Student: The target is a bacterial GIY-YIG domain-containing protein, with this sequence: MWYVYVLISEMDGRRYIGCSGDLQRRMREHEDGMVASTRARRPLKLIHTEQFGSRIDAMKREKFFKTGKGREFLKLSGF

The starting design is a 68-residue minibinder: DEEKKIKNALIQILETVIEKMKTGSKEAVKIQIRQYISILERVLKRTGANSKEVKAVIKLLKKILESL

Structure prediction before any mutation:
Amino acid sequence: MWYVYVLISEMDGRRYIGCSGDLQRRMREHEDGMVASTRARRPLKLIHTEQFGSRIDAMKREKFFKTGKGREFLKLSGF
Amino acid sequence: DEEKKIKNALIQILETVIEKMKTGSKEAVKIQIRQYISILERVLKRTGANSKEVKAVIKLLKKILESL
Repeated sequence: MWYVYVLISEMDGRRYIGCSGDLQRRMREHEDGMVASTRARRPLKLIHTEQFGSRIDAMKREKFFKTGKGREFLKLSGF
Repeated sequence: DEEKKIKNALIQILETVIEKMKTGSKEAVKIQIRQYISILERVLKRTGANSKEVKAVIKLLKKILESL
């Protein structure tokens, strides 16, 4: 089971998008400062997830959310 | 401009649901459809206009959900 997830940084108010096969472990890694790209942006809040049966589909969705259209989708969605 | 952004969001939702139906479990598809219905209902409220396309997609997603 693969997840695309969206975090919001309480430090800067900006999103972080990622994907993982183990969502709980990945959230702990972010919280513990083990992810360099978010370490300085903590605290982080998980605001959205989407679930996929394959890594490839999760990666496609992650890529979409990182585009201008993806950001507009998240904004329209309240995220 | 706003209508174009909404149209693009509708297309993305439909494409994602179609892909999930090919590869996802029944329960994963149901969860995703419920999330998208919720998102679109919020979009409908915020636009203030009766968006025919948003309403049509909500109706379609509810129908798919009931068929699963």

Where do they meet?

Tutor: The structures and outcomes we discuss are computed predictions, plausible but never verified by measurement. The site includes the target's strand from H48 to F52, helical residues D57, R61, F64, K69, E72, F73 and K75 to S77, and loop residues M1, G53, G78 and F79. The binder meets it with its first two helices. Each new design edits the best design so far and is compared with it.

Student: What does I6N+I39L do?

Tutor: It underperforms in silico, so we keep the starting design. The binder's I6, in helix 1, grazes the target's L76, and I39, in helix 2, rests against the target's S77. N6 is more polar and L39 branches differently, but the variant cannot be placed reliably, so its contacts are unknown.

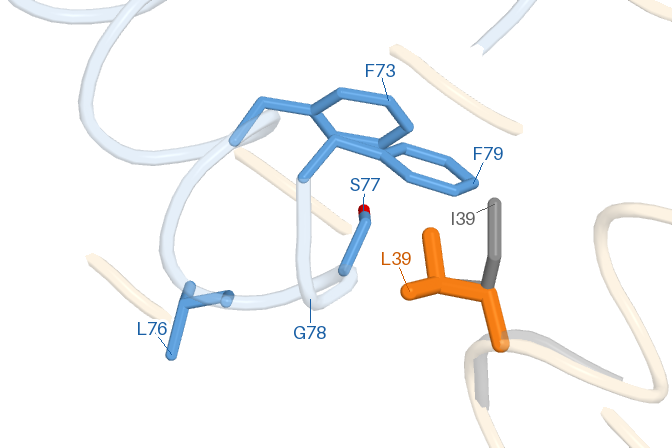
I39L near the target's F73 and L76 to F79, with the variant overlaid on the earlier pose, the old side chain gray, the new one orange and target residues blue. Each close-up shows one of several predicted models, with close polar atoms joined by dashes; the discussion ignores those that don't recur across predictions.

Student: And Q12M+Y36H?

Tutor: That pair is predicted to weaken binding. The binder's Q12, in helix 1, lies against the target's F64. Its Y36, in helix 2, hydrogen-bonds to the target's E50 and R61 and leans on F73. A shorter histidine might not span that distance, though the new pose is too uncertain to tell.

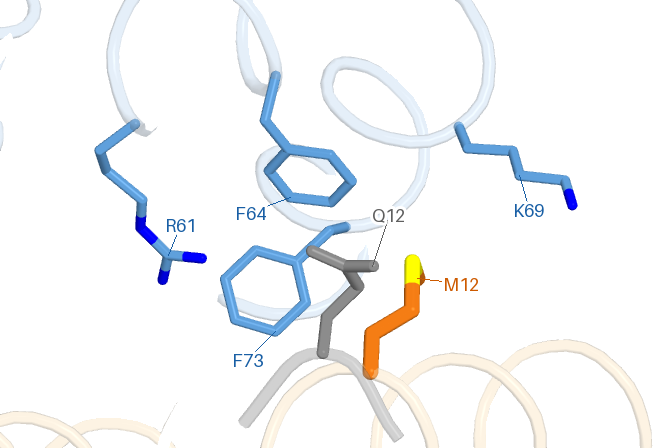
Q12M with the target's R61, F64, K69 and F73.

Student: What about Q12M+Q32N?

Tutor: This also underperforms in silico, with no dependable pose. Methionine removes the polar amide beside the target's F64, while asparagine shortens the helix 2 side chain that lay against the target's E50. Q12M appears in both setbacks, but never alone, so we cannot blame it.

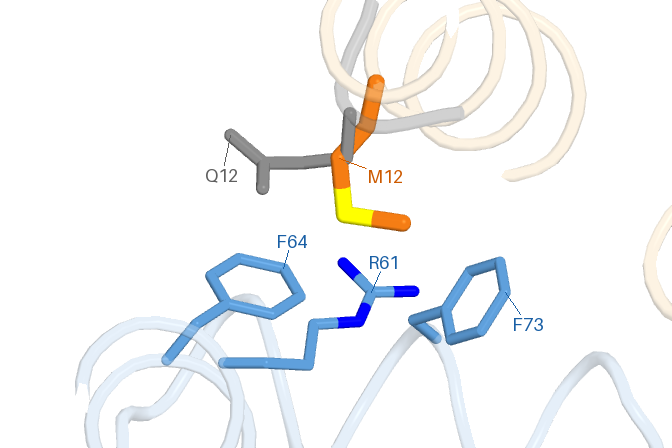
Q12M among the target's R61, F64 and F73.

Student: How does Y36Q+R46A fare?

Tutor: Weaker binding is predicted. Y36 gives up its ring, and the binder's R46, in helix 2, gives up the long side chain that touches the target's L76 and hydrogen-bonds to its backbone. An alanine side chain cannot make that bond. Either loss could matter, and the variant's placement is unresolved.

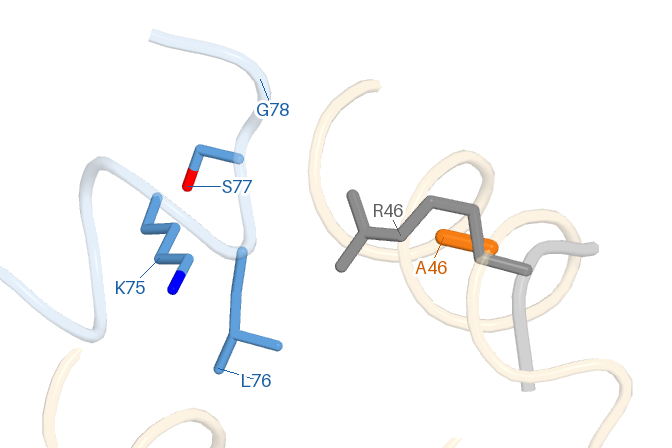
R46A by the target's K75 to G78, with the variant superimposed on the earlier pose.

Student: What happens with I6M+N8L?

Tutor: The design underperforms in silico. Both helix 1 positions are peripheral, with I6 just reaching the target's L76 and N8 its K69. Such light contacts don't explain the decline, and there is no trustworthy new pose to inspect.

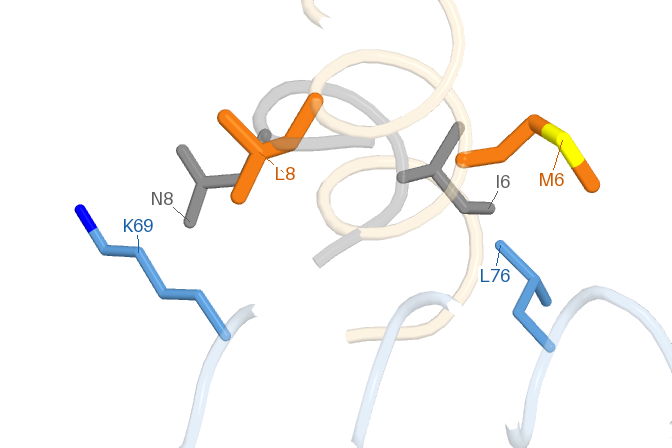
I6M+N8L with the target's K69 and L76.

Student: And K5Q+I13Q?

Tutor: We expect weaker binding and keep the starting design. In helix 1, K5 forms a salt bridge with the target's E72, and I13 sits against its F73. The glutamines remove a charge and put a polar group where a hydrophobic one met an aromatic ring. The pose is uncertain, so neither effect is established.

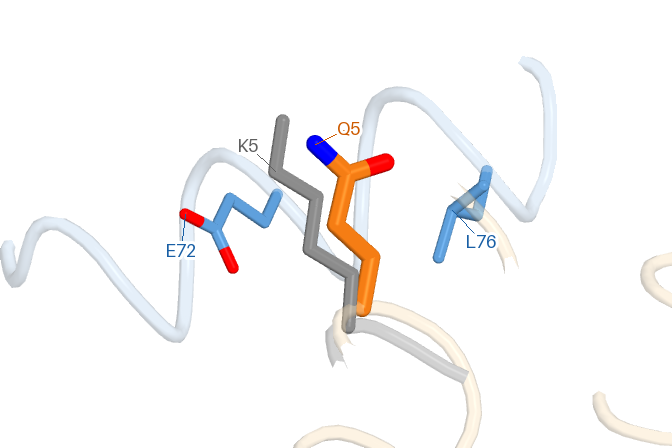
K5Q near the target's E72 and L76.

Student: What does I31L do?

Tutor: Predicted binding is essentially unchanged. In helix 2, I31 only brushes the target's Q51, whereas leucine settles against it. That closer fit brings no evident benefit, and the edit is not kept.

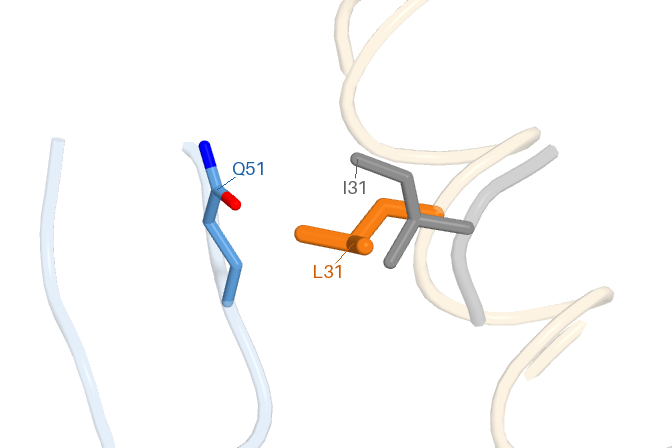
I31L beside the target's Q51.

Student: What about K5N?

Tutor: It performs about the same in silico and is left behind. Neutral asparagine cannot keep the salt bridge to the target's E72, which suggests that bridge is dispensable. The variant has no reliable pose, however, so the inference is tentative.

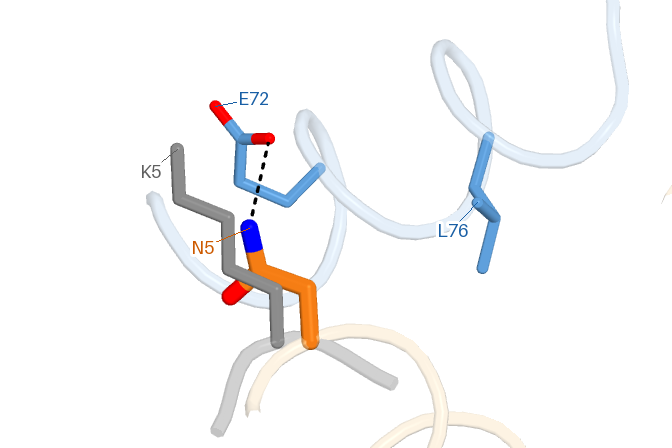
K5N with the target's E72 and L76.

Student: And Y36E?

Tutor: Again, little difference in predicted binding, so we keep tyrosine. Glutamate replaces its hydrogen bonds and ring contact with a salt bridge to the target's R61. Elsewhere, the binder's K20 leaves the target's F52 and pairs with D57, I31 meets F52, and Q35 trades its bond to the T49 backbone for contact with E50. The gains may roughly offset the losses.

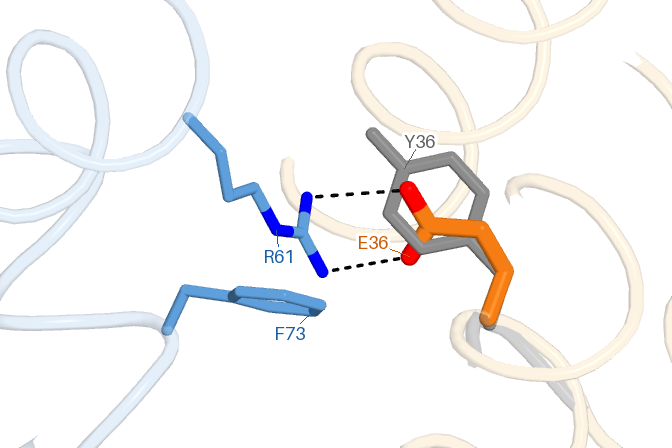
Y36E with the target's R61 and F73, the old binder overlaid on the new pose.

Student: How does A28V fare?

Tutor: It outperforms the starting design in silico and becomes the best design so far. Alanine, in helix 2, scarcely reaches the target's Q51, while valine contacts the target's M1. The binder's Q12 also gains contact with F73. Since this edit stands alone, it earns the credit, probably because its added hydrophobic bulk suits methionine.

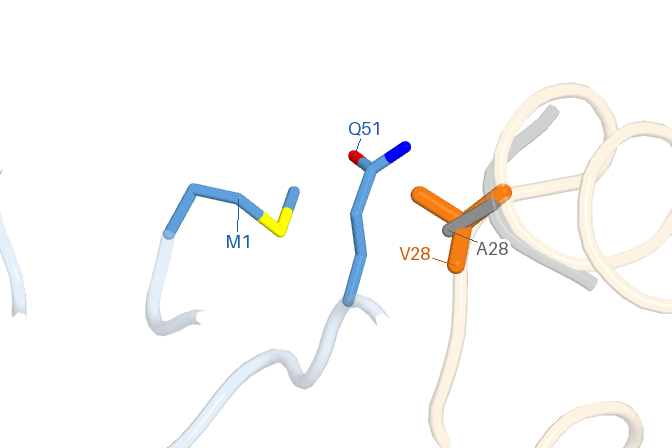
A28V near the target's M1 and Q51.

Student: What happens with A9P+V28A+I39V?

Tutor: Binding is predicted to weaken sharply, so V28 stays. Proline tends to disrupt a helix, and here it enters helix 1 where A9 meets the target's F73. V28A undoes the previous gain, and I39V shortens a side chain touching the target's S77 and F79. All could contribute, and no credible pose emerges.

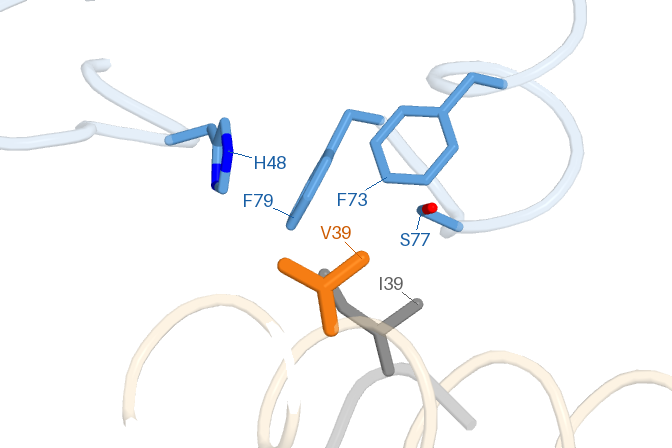
I39V with the target's H48, F73, S77 and F79.

Student: And Q12N+K20Q+V28L?

Tutor: This outperforms the best design so far in silico by a wide margin, and all three edits carry forward. L28 keeps the target's M1 and adds Q51 and F52. N12 retains the contact with F64 and a hydrogen bond to R61 that Q12 makes by this stage, but loses F73. Q20, in helix 1, stays against F52 without lysine's bond to the Q51 backbone. The binder's Y36 also gains packing against E50 as Q32 loses it. Leucine's broader reach is a plausible cause, but it isn't isolated.

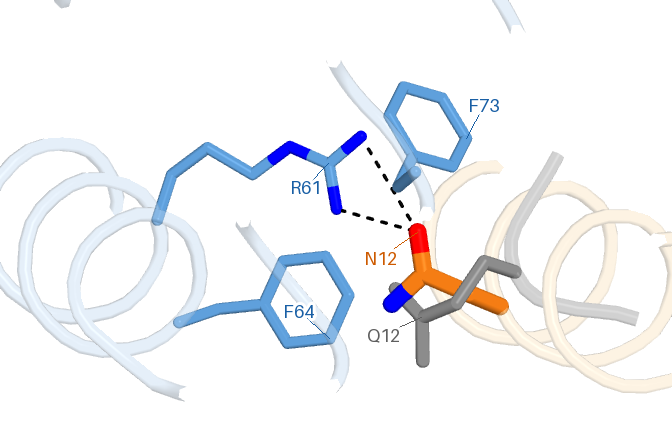
Q12N among the target's R61, F64 and F73.

Student: What about A9L+K59A?

Tutor: Together they are predicted to strengthen binding, and both are kept. Where alanine touched the target's F73, leucine spans F73 and L76, a natural match for that hydrophobic patch. The binder's N12 regains F73, while V43 loses L76. Position 59, in helix 3, has no lasting target contact either way, so L9 is the likelier contributor, though an indirect effect of A59 is possible.

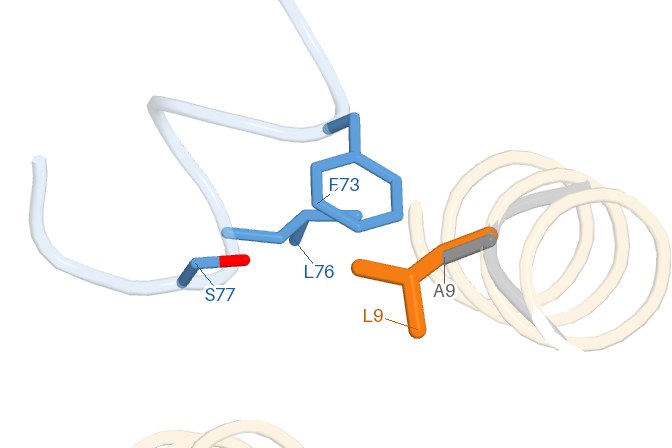
A9L by the target's F73, L76 and S77.

Student: How does Q20V+R46F do?

Tutor: It underperforms in silico and is dropped. V20 hardly reaches the target's F52. F46 lies against S77 and G78 but cannot make arginine's hydrogen bond to the L76 backbone. The binder's T16 loses its bond to R61, and I39 moves from S77 and F79 to H48. New contacts, from the binder's I31 to Q51 and R42 to the G78 backbone, apparently don't compensate.

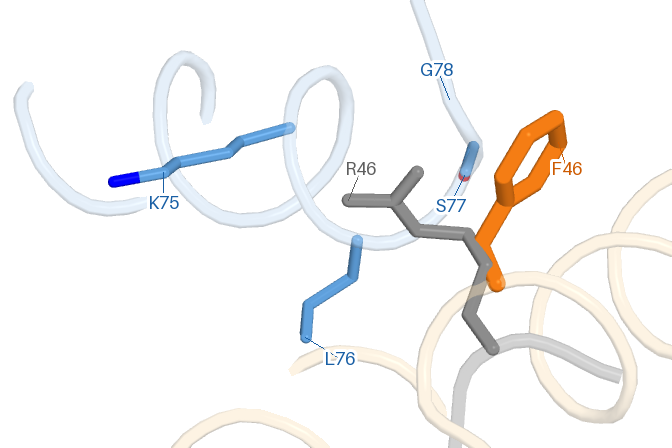
R46F with the target's K75 to G78.

Student: And E2A+Q35M+Y36T?

Tutor: A large loss of binding is predicted, so these edits are discarded. E2, in helix 1, only skims the target's L76. In helix 2, methionine cannot reproduce Q35's hydrogen bond to the target's T49 backbone, and threonine is probably too short to bridge E50 and R61 as Y36 does. Those seem likelier causes, but the pose is too doubtful to confirm them.

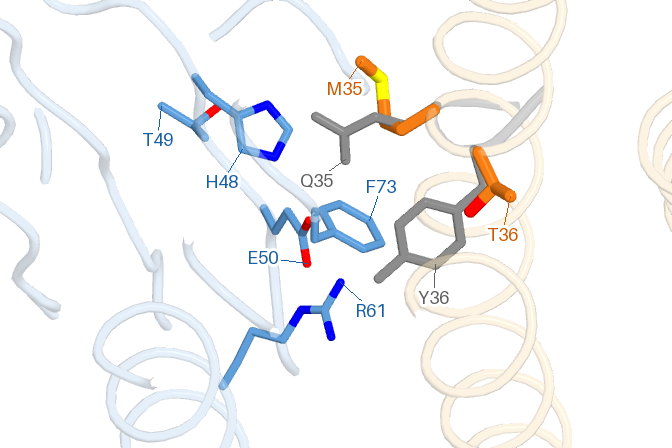
Q35M+Y36T near the target's H48 to E50, R61 and F73, with the variant overlaid on the earlier pose.

Student: What does K5H do?

Tutor: It comes out about level in silico, so K5 remains. Histidine rests against the target's E72 as lysine does. The binder's N8 gains contact with K69, Q20 with D57 and V43 with L76, while I39 loses S77 and F79. As with K5N, position 5 appears tolerant.

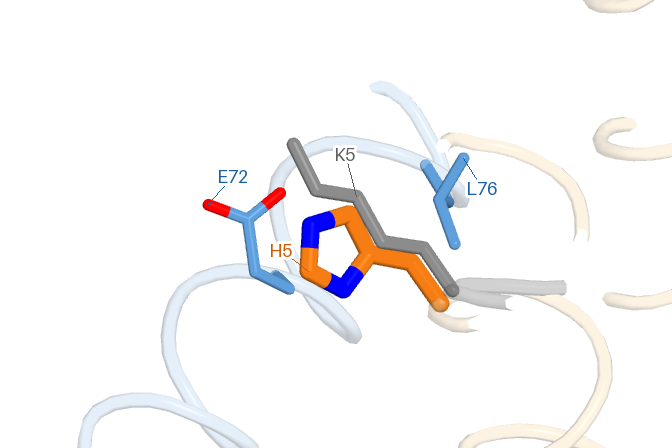
K5H beside the target's E72 and L76.

Student: What about E2M+S25P?

Tutor: Stronger binding is predicted, making this the best design so far. Methionine settles against the target's L76, a better chemical match than charged glutamate. Position 25 makes no persistent target contact before or after, although proline might stiffen its loop. The binder's Q20 gains a hydrogen bond to D57 and V43 regains L76, while I39 loses S77. We cannot divide the credit between the edits.

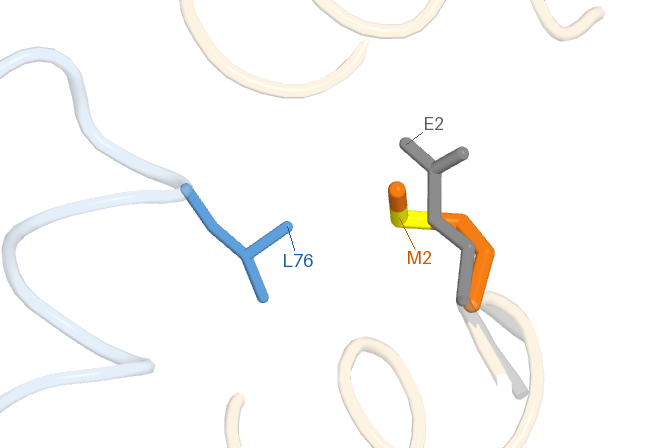
E2M next to the target's L76.

Student: And Q32R?

Tutor: That edit is predicted to weaken binding, so Q32 stays. Arginine keeps the hydrogen bond that glutamine now makes to the target's Q51 backbone, and adds contact with E50. The binder's Q35 also meets H48, and I39 shifts from F73 to S77. However, Q20 loses D57 and V43 loses L76. The longer side chain may nudge the interface away from better contacts.

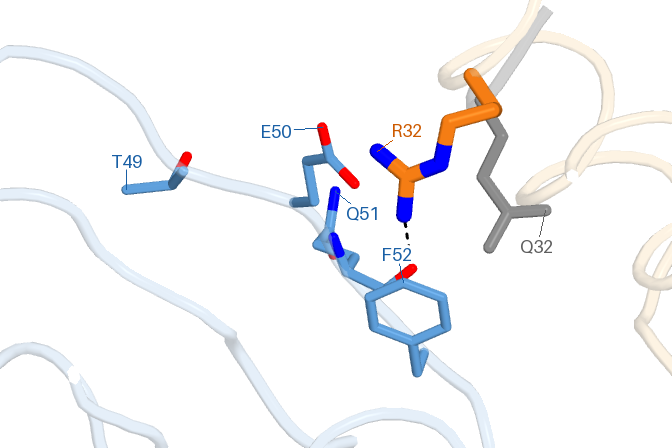
Q32R with the target's T49 to F52.

Student: Which design is best overall?

Tutor: The one that adds E2M+S25P. Relative to the start it carries E2M+A9L+Q12N+K20Q+S25P+A28L+K59A, and it is predicted to bind far more strongly, with a confidently modelled interface. Its sequence is: DMEKKIKNLLINILETVIEQMKTGPKELVKIQIRQYISILERVLKRTGANSKEVKAVIALLKKILESL

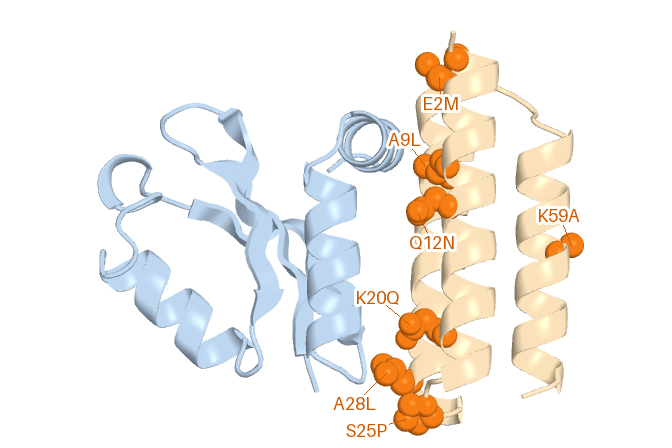
The whole final complex, with the target pale blue, the binder pale orange and side chains that differ from the start as orange spheres.

Student: So what does this target want from a binder?

Tutor: The predictions favor hydrophobic coverage of two patches. The binder's M2, I6, L9, I13, I39 and V43 cover the target's F73 and L76, while L28 meets M1, Q51 and F52. Position 28 has the most direct support, since valine alone improves on alanine.

They also favor well-placed polar groups. The binder's N12, T16 and Y36 hydrogen-bond to the target's R61, Y36 also to E50, and Q20 to D57. The binder's Q32 and Q35 hold the backbone of the target's strand, while R42 and R46 hold the backbone from K75 to S77. There is some latitude at positions 5 and 31, and glutamate roughly matched tyrosine at 36 in the starting design.

The predictions argue against arginine at 32. More tentatively, because these edits came with others, they discourage proline within helix 1, polar replacements for I6 or I13, and giving up the hydrogen bonds of Q35 or R46.